Single and combined edits to a minibinder against a Kazachstania YCII-related protein

The target is a YCII-related domain-containing protein from Kazachstania, and the sequence used may be just one domain of it. The starting design is a 66-residue helical minibinder with no reliably predicted position on the target. All structures and outcomes here are computed predictions, not measurements. Each trial edits the best design so far, called the parent, and is compared with it.

Target sequence: MTEWCVVVMDKPGAERKKYGSLHVTGIKPIIKAGILLSGGQINDESNPPKAVGSHLQIRADTKQDVVEMLQNDPFSRYGVWDIDNAIIYRLDCVYRERLDLTL

Starting design: MESIEERFEAALNGNSVKAFEEFIEEAAEEIREEGETDPPKYYRIFFAADVAMELLEDEDEDSLFQ

This is the structural model for those sequences.
């Protein structure tokens, strides 16, 4: 099964904080299942940093599967993610260090 | 062996946060061990369980504040 990297930016006026806990509780079993391999919040360079999007590394057969998977996330359902402009590409991962979930 | 969909339906019939938590834990472990064959399906099911647990918790809070 192929691995995909995702960069999806937030829509203007996104209510990321409002839907954050629903998003996080939903991704935990997906991590445990080995489907979501890496992820995190994209921050801008301001001080303090501001959340501007999400990064994901996920397993799927096709790019269209990745789009469908993103569409099921509360961040898509509740208008946080600008999925239409997401950057999605294949990755042949050579190295990844496991980090504990920090949320 | 029951399908993931059948086990999700059983968790719905249990209608409790614990039933959904047990379903999620068991299903995620099984998928990791066997390998996923349909990641979009599992995304849909796990997020559906997530929403169901949130709705059950909101109902409990509403009853506490009545």
């Amino acid at each position: 099964m192929t691995e995909w990297c995702v960069v999806v930016m937030d829509k203007p006026g996104a209510e990321r904080k409002k839907y954050g806990s629903l998003h996080v509780t939903g991704i935990k079993p997906i991590i445990k299942a080995g489907i979501l391999l890496s992820g995190g919040q994209i921050n801008d360079e301001s001080n303090p940093p501001k959340a501007v999007g999400s990064h994901l590394q996920i397993r799927a057969d096709t790019k269209q599967d990745v789009v469908e998977m993103l569409q099921n996330d509360p961040f898509s359902r509740y208008g946080v993610w600008d999925i239409d402009n997401a950057i999605i590409y294949r990755l042949d991962c050579v190295y990844r260090e496991r980090l504990d979930l920090t949320l | 062996m029951e399908s993931i969909e059948e086990r999700f339906e059983a968790a719905l019939n249990g209608n409790s946060v614990k039933a959904f938590e047990e379903f999620i834990e068991e299903a995620a472990e099984e998928i990791r061990e066997e390998g996923e064959t349909d990641p979009p399906k599992y995304y849909r099911i796990f997020f559906a369980a997530d929403v169901a647990m949130e709705l059950l918790e909101d109902e409990d809070e509403d009853s506490l504040f009545q």

Trial 1. F47N replaces an aromatic side chain in the binder's third helix with a small amide. Phe47 has no assignable contacts, since the parent's position is uncertain. The calculation finds essentially no difference, and the parent stays. The variant is equally hard to place, so little is learned about this position.

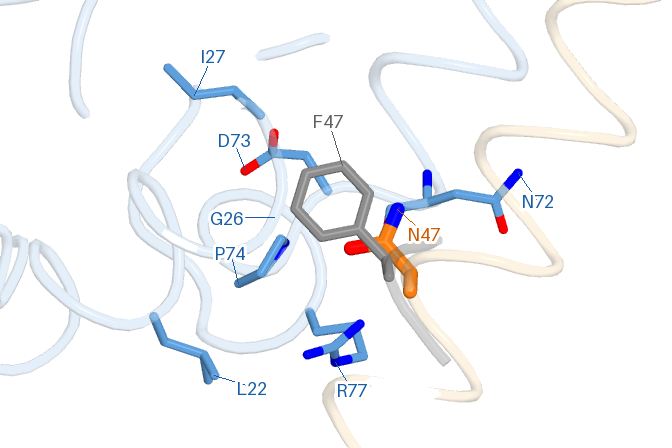
F47N near target Gly26, Ile27, Asn72, Asp73 and Pro74, with the old side chain gray, the new one orange and target residues blue. Only one of the repeated predictions is pictured each time, with dashes for its possible hydrogen bonds; a bond that most other predictions lack is treated as absent in the text.

Trial 2. F46Y adds a hydroxyl to the neighboring binder residue, Phe46, whose partners are likewise unknown. The edit is disfavored by the calculation and is dropped. Neither design docks convincingly, so contacts cannot explain the difference.

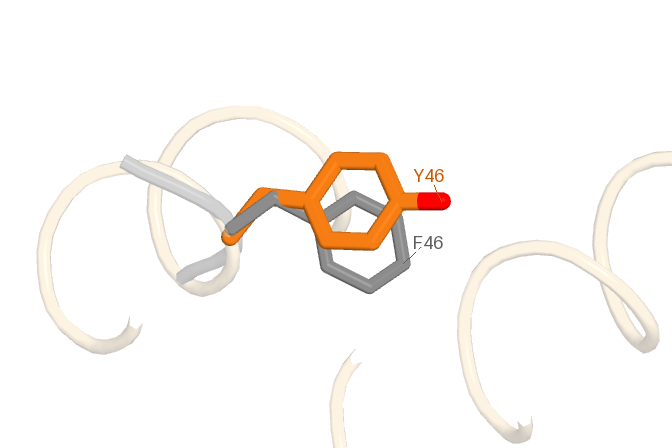
F46Y, with the old binder laid onto the new pose and no target residue close enough to be drawn.

Trial 3. E54F exchanges an acid for an aromatic ring farther along the third helix, where binder Glu54 has no established partner. The modelled interface improves, and the variant becomes the parent. The binder now takes a definite position, with Phe54 against target Leu22. Covering this leucine probably provides a hydrophobic anchor that a charged glutamate could not.

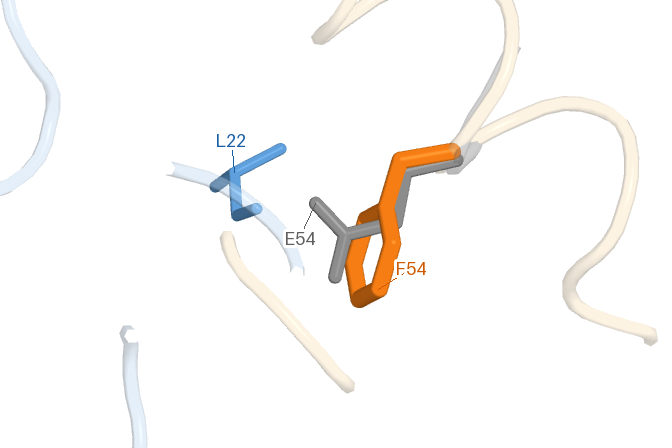
E54F beside target Leu22.

Trial 4. F47N is tried again, now that binder Phe47 lies against target Gly26, Ile27, Ile30, Asn72, Asp73 and Pro74. The variant is a poorer predicted binder and is discarded. Asn47 only grazes most of these residues and loses Ile27, although binder Tyr43 gains a hydrogen bond to target Asp73. A small polar group seems unable to fill this largely nonpolar site.

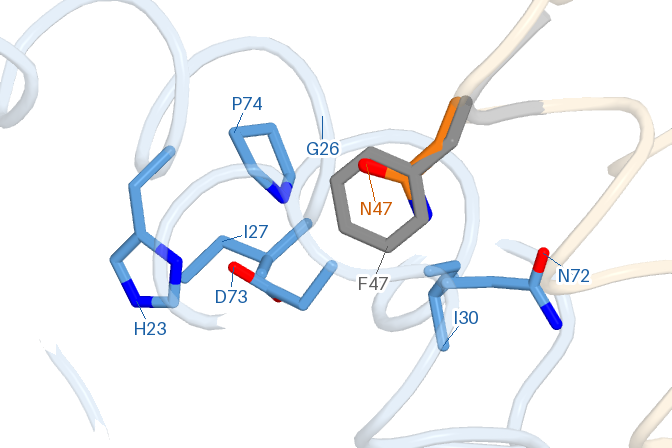
F47N among target His23, Gly26, Ile27, Ile30, Asn72, Asp73 and Pro74.

Trial 5. P39A removes a proline at the start of the binder's third helix, where it touches target Met1 and Met69. The modelled interaction gets weaker, so Pro39 is retained. The variant can no longer be placed reliably. Proline may both offer a nonpolar surface to the methionines and fix the backbone where the helix begins.

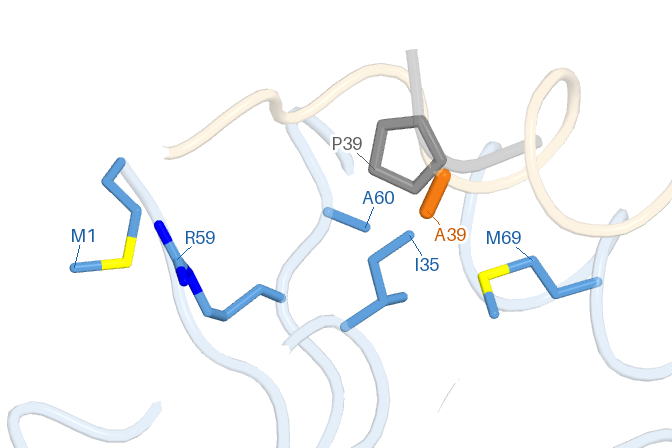
P39A near target Met1, Ile35, Arg59, Ala60 and Met69.

Trial 6. E25Y+P39W+D50N alters the binder's second and third helices. In the parent, Glu25 forms a salt bridge with target Lys32, Pro39 meets target Met1 and Met69, and Asp50 hydrogen-bonds to target Thr25 and the Gly26 backbone. The modelled interface deteriorates sharply, and the set is rejected. No dependable pose remains. Losing Pro39 is a plausible contributor, given trial 5, but the edits cannot be separated.

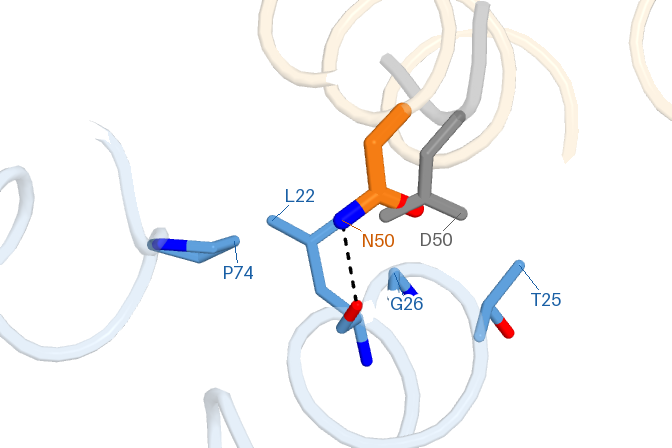
D50N near target Leu22, Thr25, Gly26 and Pro74.

Trial 7. D50V puts a small branched hydrocarbon in place of binder Asp50, the hydrogen-bonding partner of target Thr25 and Gly26. The variant outperforms the parent in silico and replaces it. Val50 rests on the same residues without those bonds, while binder Tyr43 gains a hydrogen bond to target Asp73 and binder Phe47 reaches target His23. The bonds made by Asp50 probably did not repay the cost of partly burying its charge.

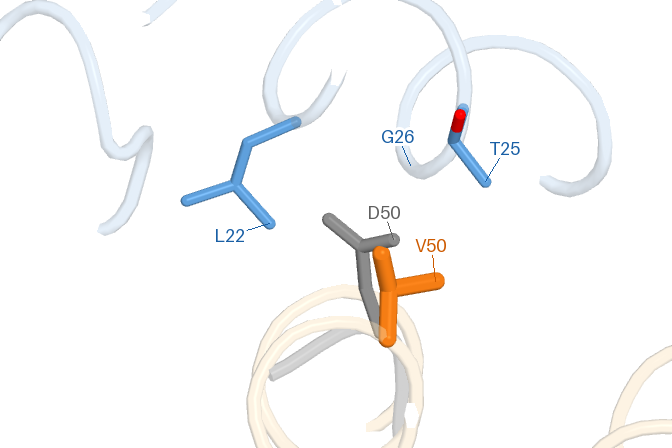
D50V with target Leu22, Thr25 and Gly26.

Trial 8. E36N+R44S+F47W changes the binder's loop and third helix. Glu36 touches target Ile35 and pairs with Arg59, Arg44 lies against target Asn72, and Phe47 occupies the site around target Ile27 and Pro74. The result is a much poorer predicted binder and is not kept. Its position becomes uncertain. Tryptophan may crowd the site, or the shorter residues may remove support, but no edit is tested alone.

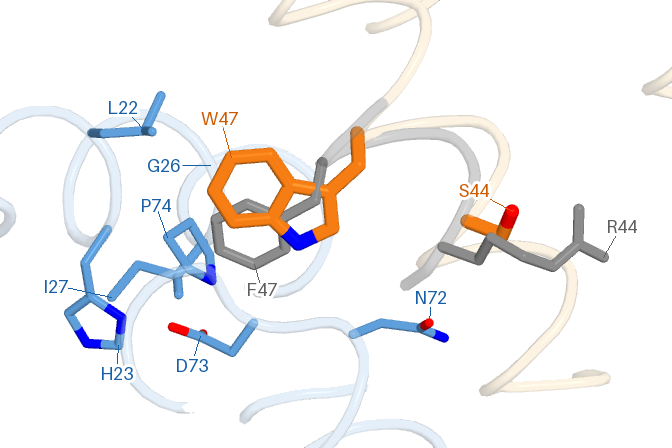
F47W and R44S near target His23, Gly26, Ile27, Asn72, Asp73 and Pro74.

Trial 9. G35P stiffens the loop between the binder's second and third helices at a glycine with no consistent target contact. The variant underperforms in silico, and Gly35 stays. Pro35 merely brushes target Arg59, which does not account for the result. The turn may need backbone angles that glycine allows and proline forbids.

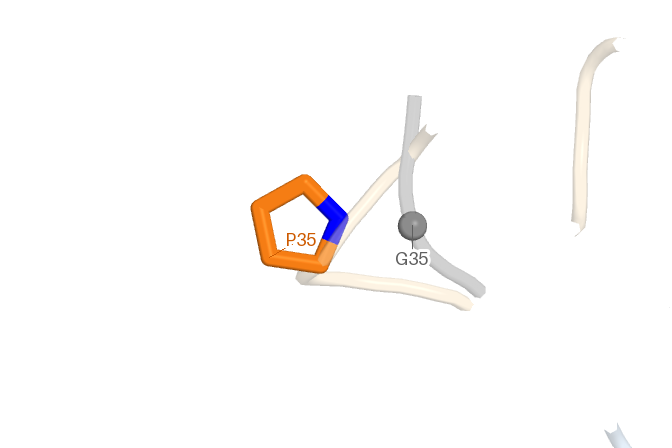
G35P, with no target residue close enough to be drawn.

Trial 10. A28V enlarges a residue in the binder's second helix that touches target Pro29, Lys32 and Ala33. The modelled interaction gets stronger, and the edit is carried forward. Val28 keeps Pro29 and Lys32 but not Ala33, and the salt bridge from binder Glu25 to target Lys32 disappears. These losses do not explain the gain, though valine may fit more snugly against the proline ring and the lysine's hydrocarbon stem.

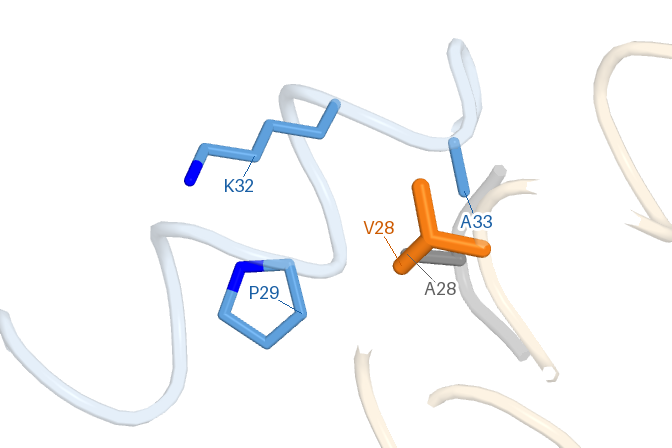
A28V against target Pro29, Lys32 and Ala33.

Trial 11. I31S+P40T+F46M replaces a set of nonpolar binder residues. Ile31 touches target Ala33, Pro40 meets target Asp65, Glu68 and Met69, and Phe46 covers target Pro29 and Ile30. The calculation strongly disfavors the combination, leaving the parent in place. The variant has no well-defined pose. Making several contact residues more polar or more flexible together probably undermines the fit, though their individual shares are unknown.

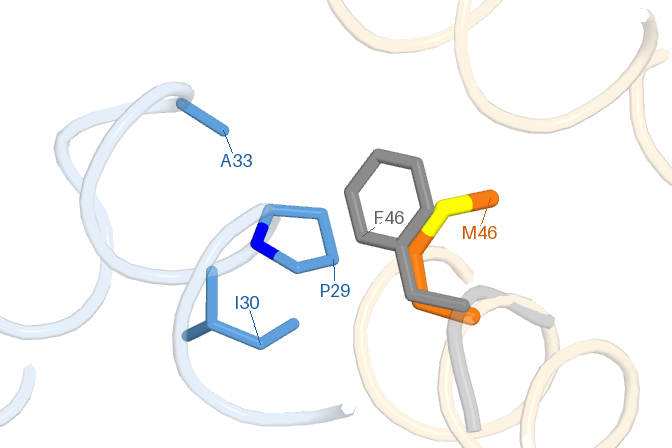
F46M near target Pro29, Ile30 and Ala33.

Trial 12. E36F+R44N+V50Y edits binder Glu36, which touches target Met1 and pairs with Arg59, along with Arg44, beside target Asn72, and Val50, on target Thr25 and Gly26. The modelled interface deteriorates greatly, and all three edits are dropped. Phe36 meets target Met1, Ile35 and Arg59 without the salt bridge, Asn44 adds a hydrogen bond to target Arg77, and Tyr50 extends to target Pro29. Binder Phe54, however, loses target Ser21 and Thr25. The added bulk may displace that anchor, but no single edit can be blamed.

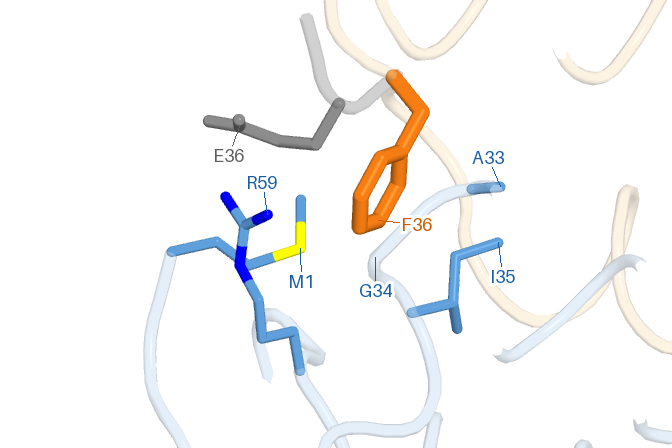
E36F among target Met1, Ala33, Gly34, Ile35 and Arg59.

Trial 13. R44Y changes only binder Arg44, the third-helix residue lying against target Asn72. The modelled interaction gets far weaker, so arginine remains. The binder loses its settled position, a larger effect than this modest contact would suggest. The arginine's flexibility or positive charge may matter here, near target Glu68 and Asp73.

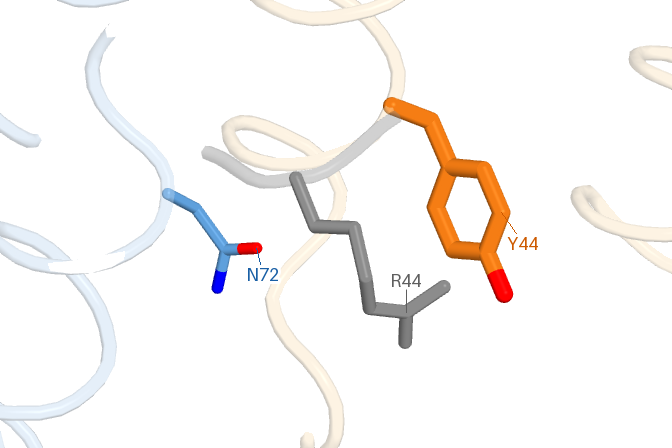
R44Y beside target Asn72, with the variant laid onto the earlier design's pose.

Trial 14. R44W substitutes a larger aromatic group for the same binder arginine next to target Asn72. The variant underperforms in silico by a wide margin and is set aside. Again no trustworthy pose emerges. Rigid, uncharged rings appear ill-suited to this polar spot, and the rejected sets containing Ser44 and Asn44 are compatible with a preference for arginine itself.

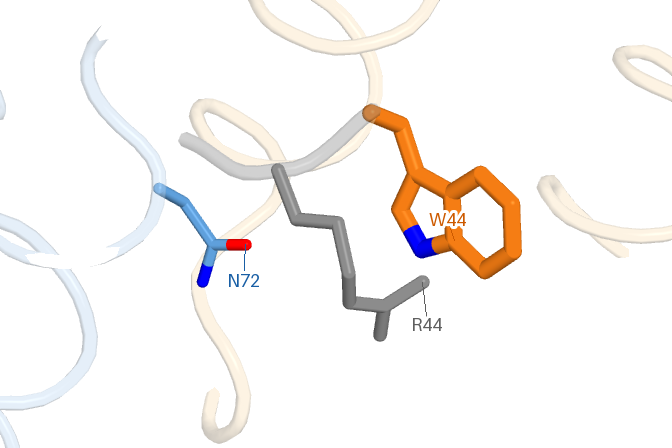
R44W beside target Asn72, with the variant laid onto the earlier design's pose.

Trial 15. E36D shortens the binder's loop glutamate, which touches target Met1 and forms a salt bridge with Arg59. The modelled interface is about as good as before, and the parent is retained. Asp36 makes no lasting target contact. The salt bridge therefore seems dispensable, perhaps because water competes well for such charges.

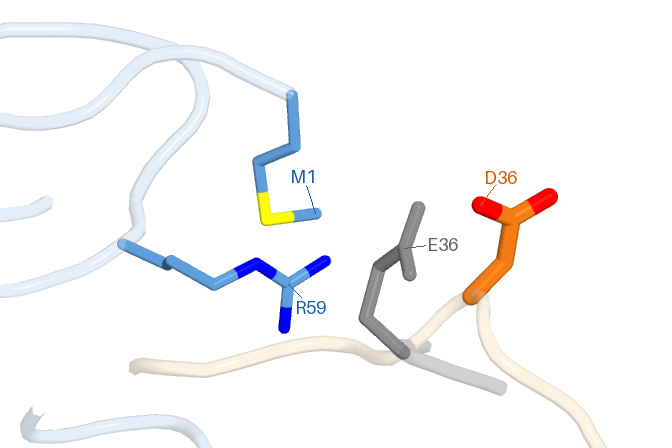
E36D near target Met1 and Arg59.

Trial 16. F47T places a short, polar, branched residue where binder Phe47 contacts target His23, Gly26, Ile27, Ile30, Asp73 and Pro74. The edit is disfavored by the calculation and is not adopted. Thr47 reaches only Pro74. As with asparagine in trial 4, much of the site is probably left unfilled.

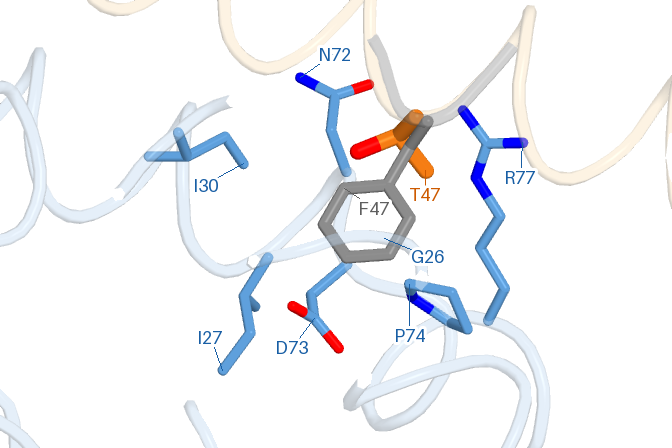
F47T near target Gly26, Ile27, Ile30, Asn72, Asp73 and Pro74.

Trial 17. F47L offers the same target site, around Gly26, Ile27 and Pro74, an aliphatic side chain in place of the binder's ring. The variant performs comparably in silico, and Phe47 stays. Leu47 touches target Gly26, Asn72 and Pro74, while binder Tyr43 picks up target Ile27. Sufficient hydrophobic bulk, helped by a neighbor's adjustment, appears to matter more than aromaticity.

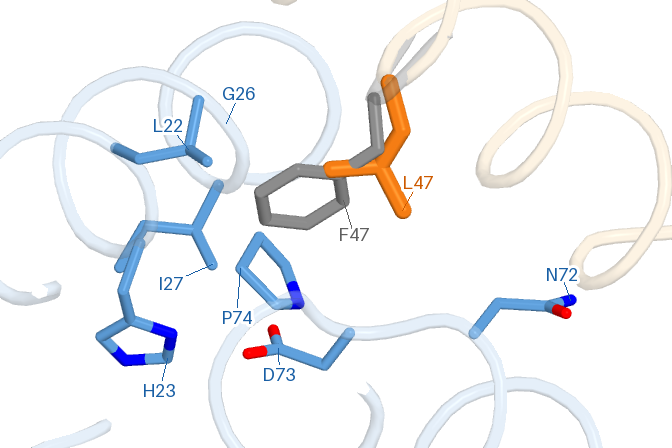
F47L among target Leu22, His23, Gly26, Ile27, Asn72, Asp73 and Pro74.

Trial 18. I31Y+K41L+S63A combines an edit at binder Ile31, which touches target Ala33 from the second helix, with edits at third-helix Lys41 and Ser63, neither in regular contact with the target. The variant is a better predicted binder, and all three edits are kept. Tyr31 spans target Ala33 and Ile35, binder Pro39 gains target Ile35, and binder Arg32 and Phe46 gain target Ala33. Leu41 and Ala63 remain off the interface. Wider nonpolar coverage is a plausible cause, but so is stabilization of the helix, and the edits are not tested separately.

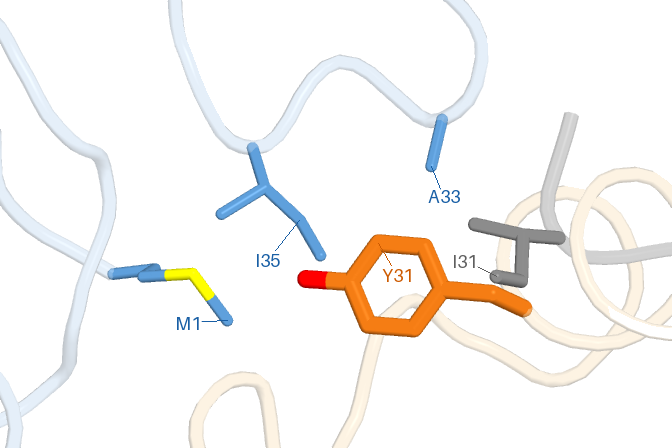
I31Y near target Met1, Ala33 and Ile35.

The best design overall is that of trial 18, carrying A28V+I31Y+K41L+D50V+E54F+S63A. It is a far better predicted binder than the start, and its interface is modelled with confidence.

Final design: MESIEERFEAALNGNSVKAFEEFIEEAVEEYREEGETDPPLYYRIFFAAVVAMFLLEDEDEDALFQ

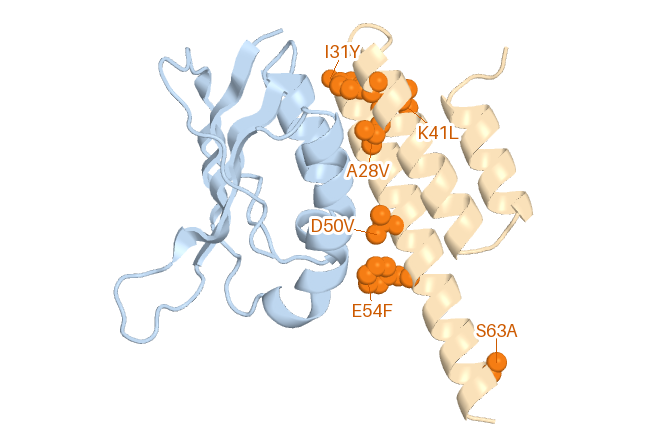
The final complex, with the target pale blue, the binder pale orange and side chains that differ from the start as orange spheres.

Against this target, the predictions favor a largely nonpolar face laid along the helical stretch from target Ser21 to Ala33 and extending to Met69 and Pro74. On the binder's third helix, they favor phenylalanine at 54 over target Leu22, a compact hydrophobe such as valine at 50 over target Thr25 and Gly26, and phenylalanine or leucine at 47 between target Gly26 and Pro74. They also favor keeping binder Pro39 against the target's methionines, Arg44 beside target Asn72 and Gly35 in the loop. Binder Pro40, Tyr43 and Phe46 complete this face, with Tyr43 hydrogen-bonded to target Asp73, although their individual contributions are not established. On the second helix, valine at 28 suits target Pro29 and Lys32, and tyrosine at 31 covers target Ala33 and Ile35, with support only from a combined edit.

The predictions argue against acids at binder positions 50 and 54, small polar residues at 47, aromatic rings at 44, alanine at 39 and proline at 35. Salt bridges to target Lys32 and Arg59 appear optional, so the calculations favor attending first to the hydrophobic fit.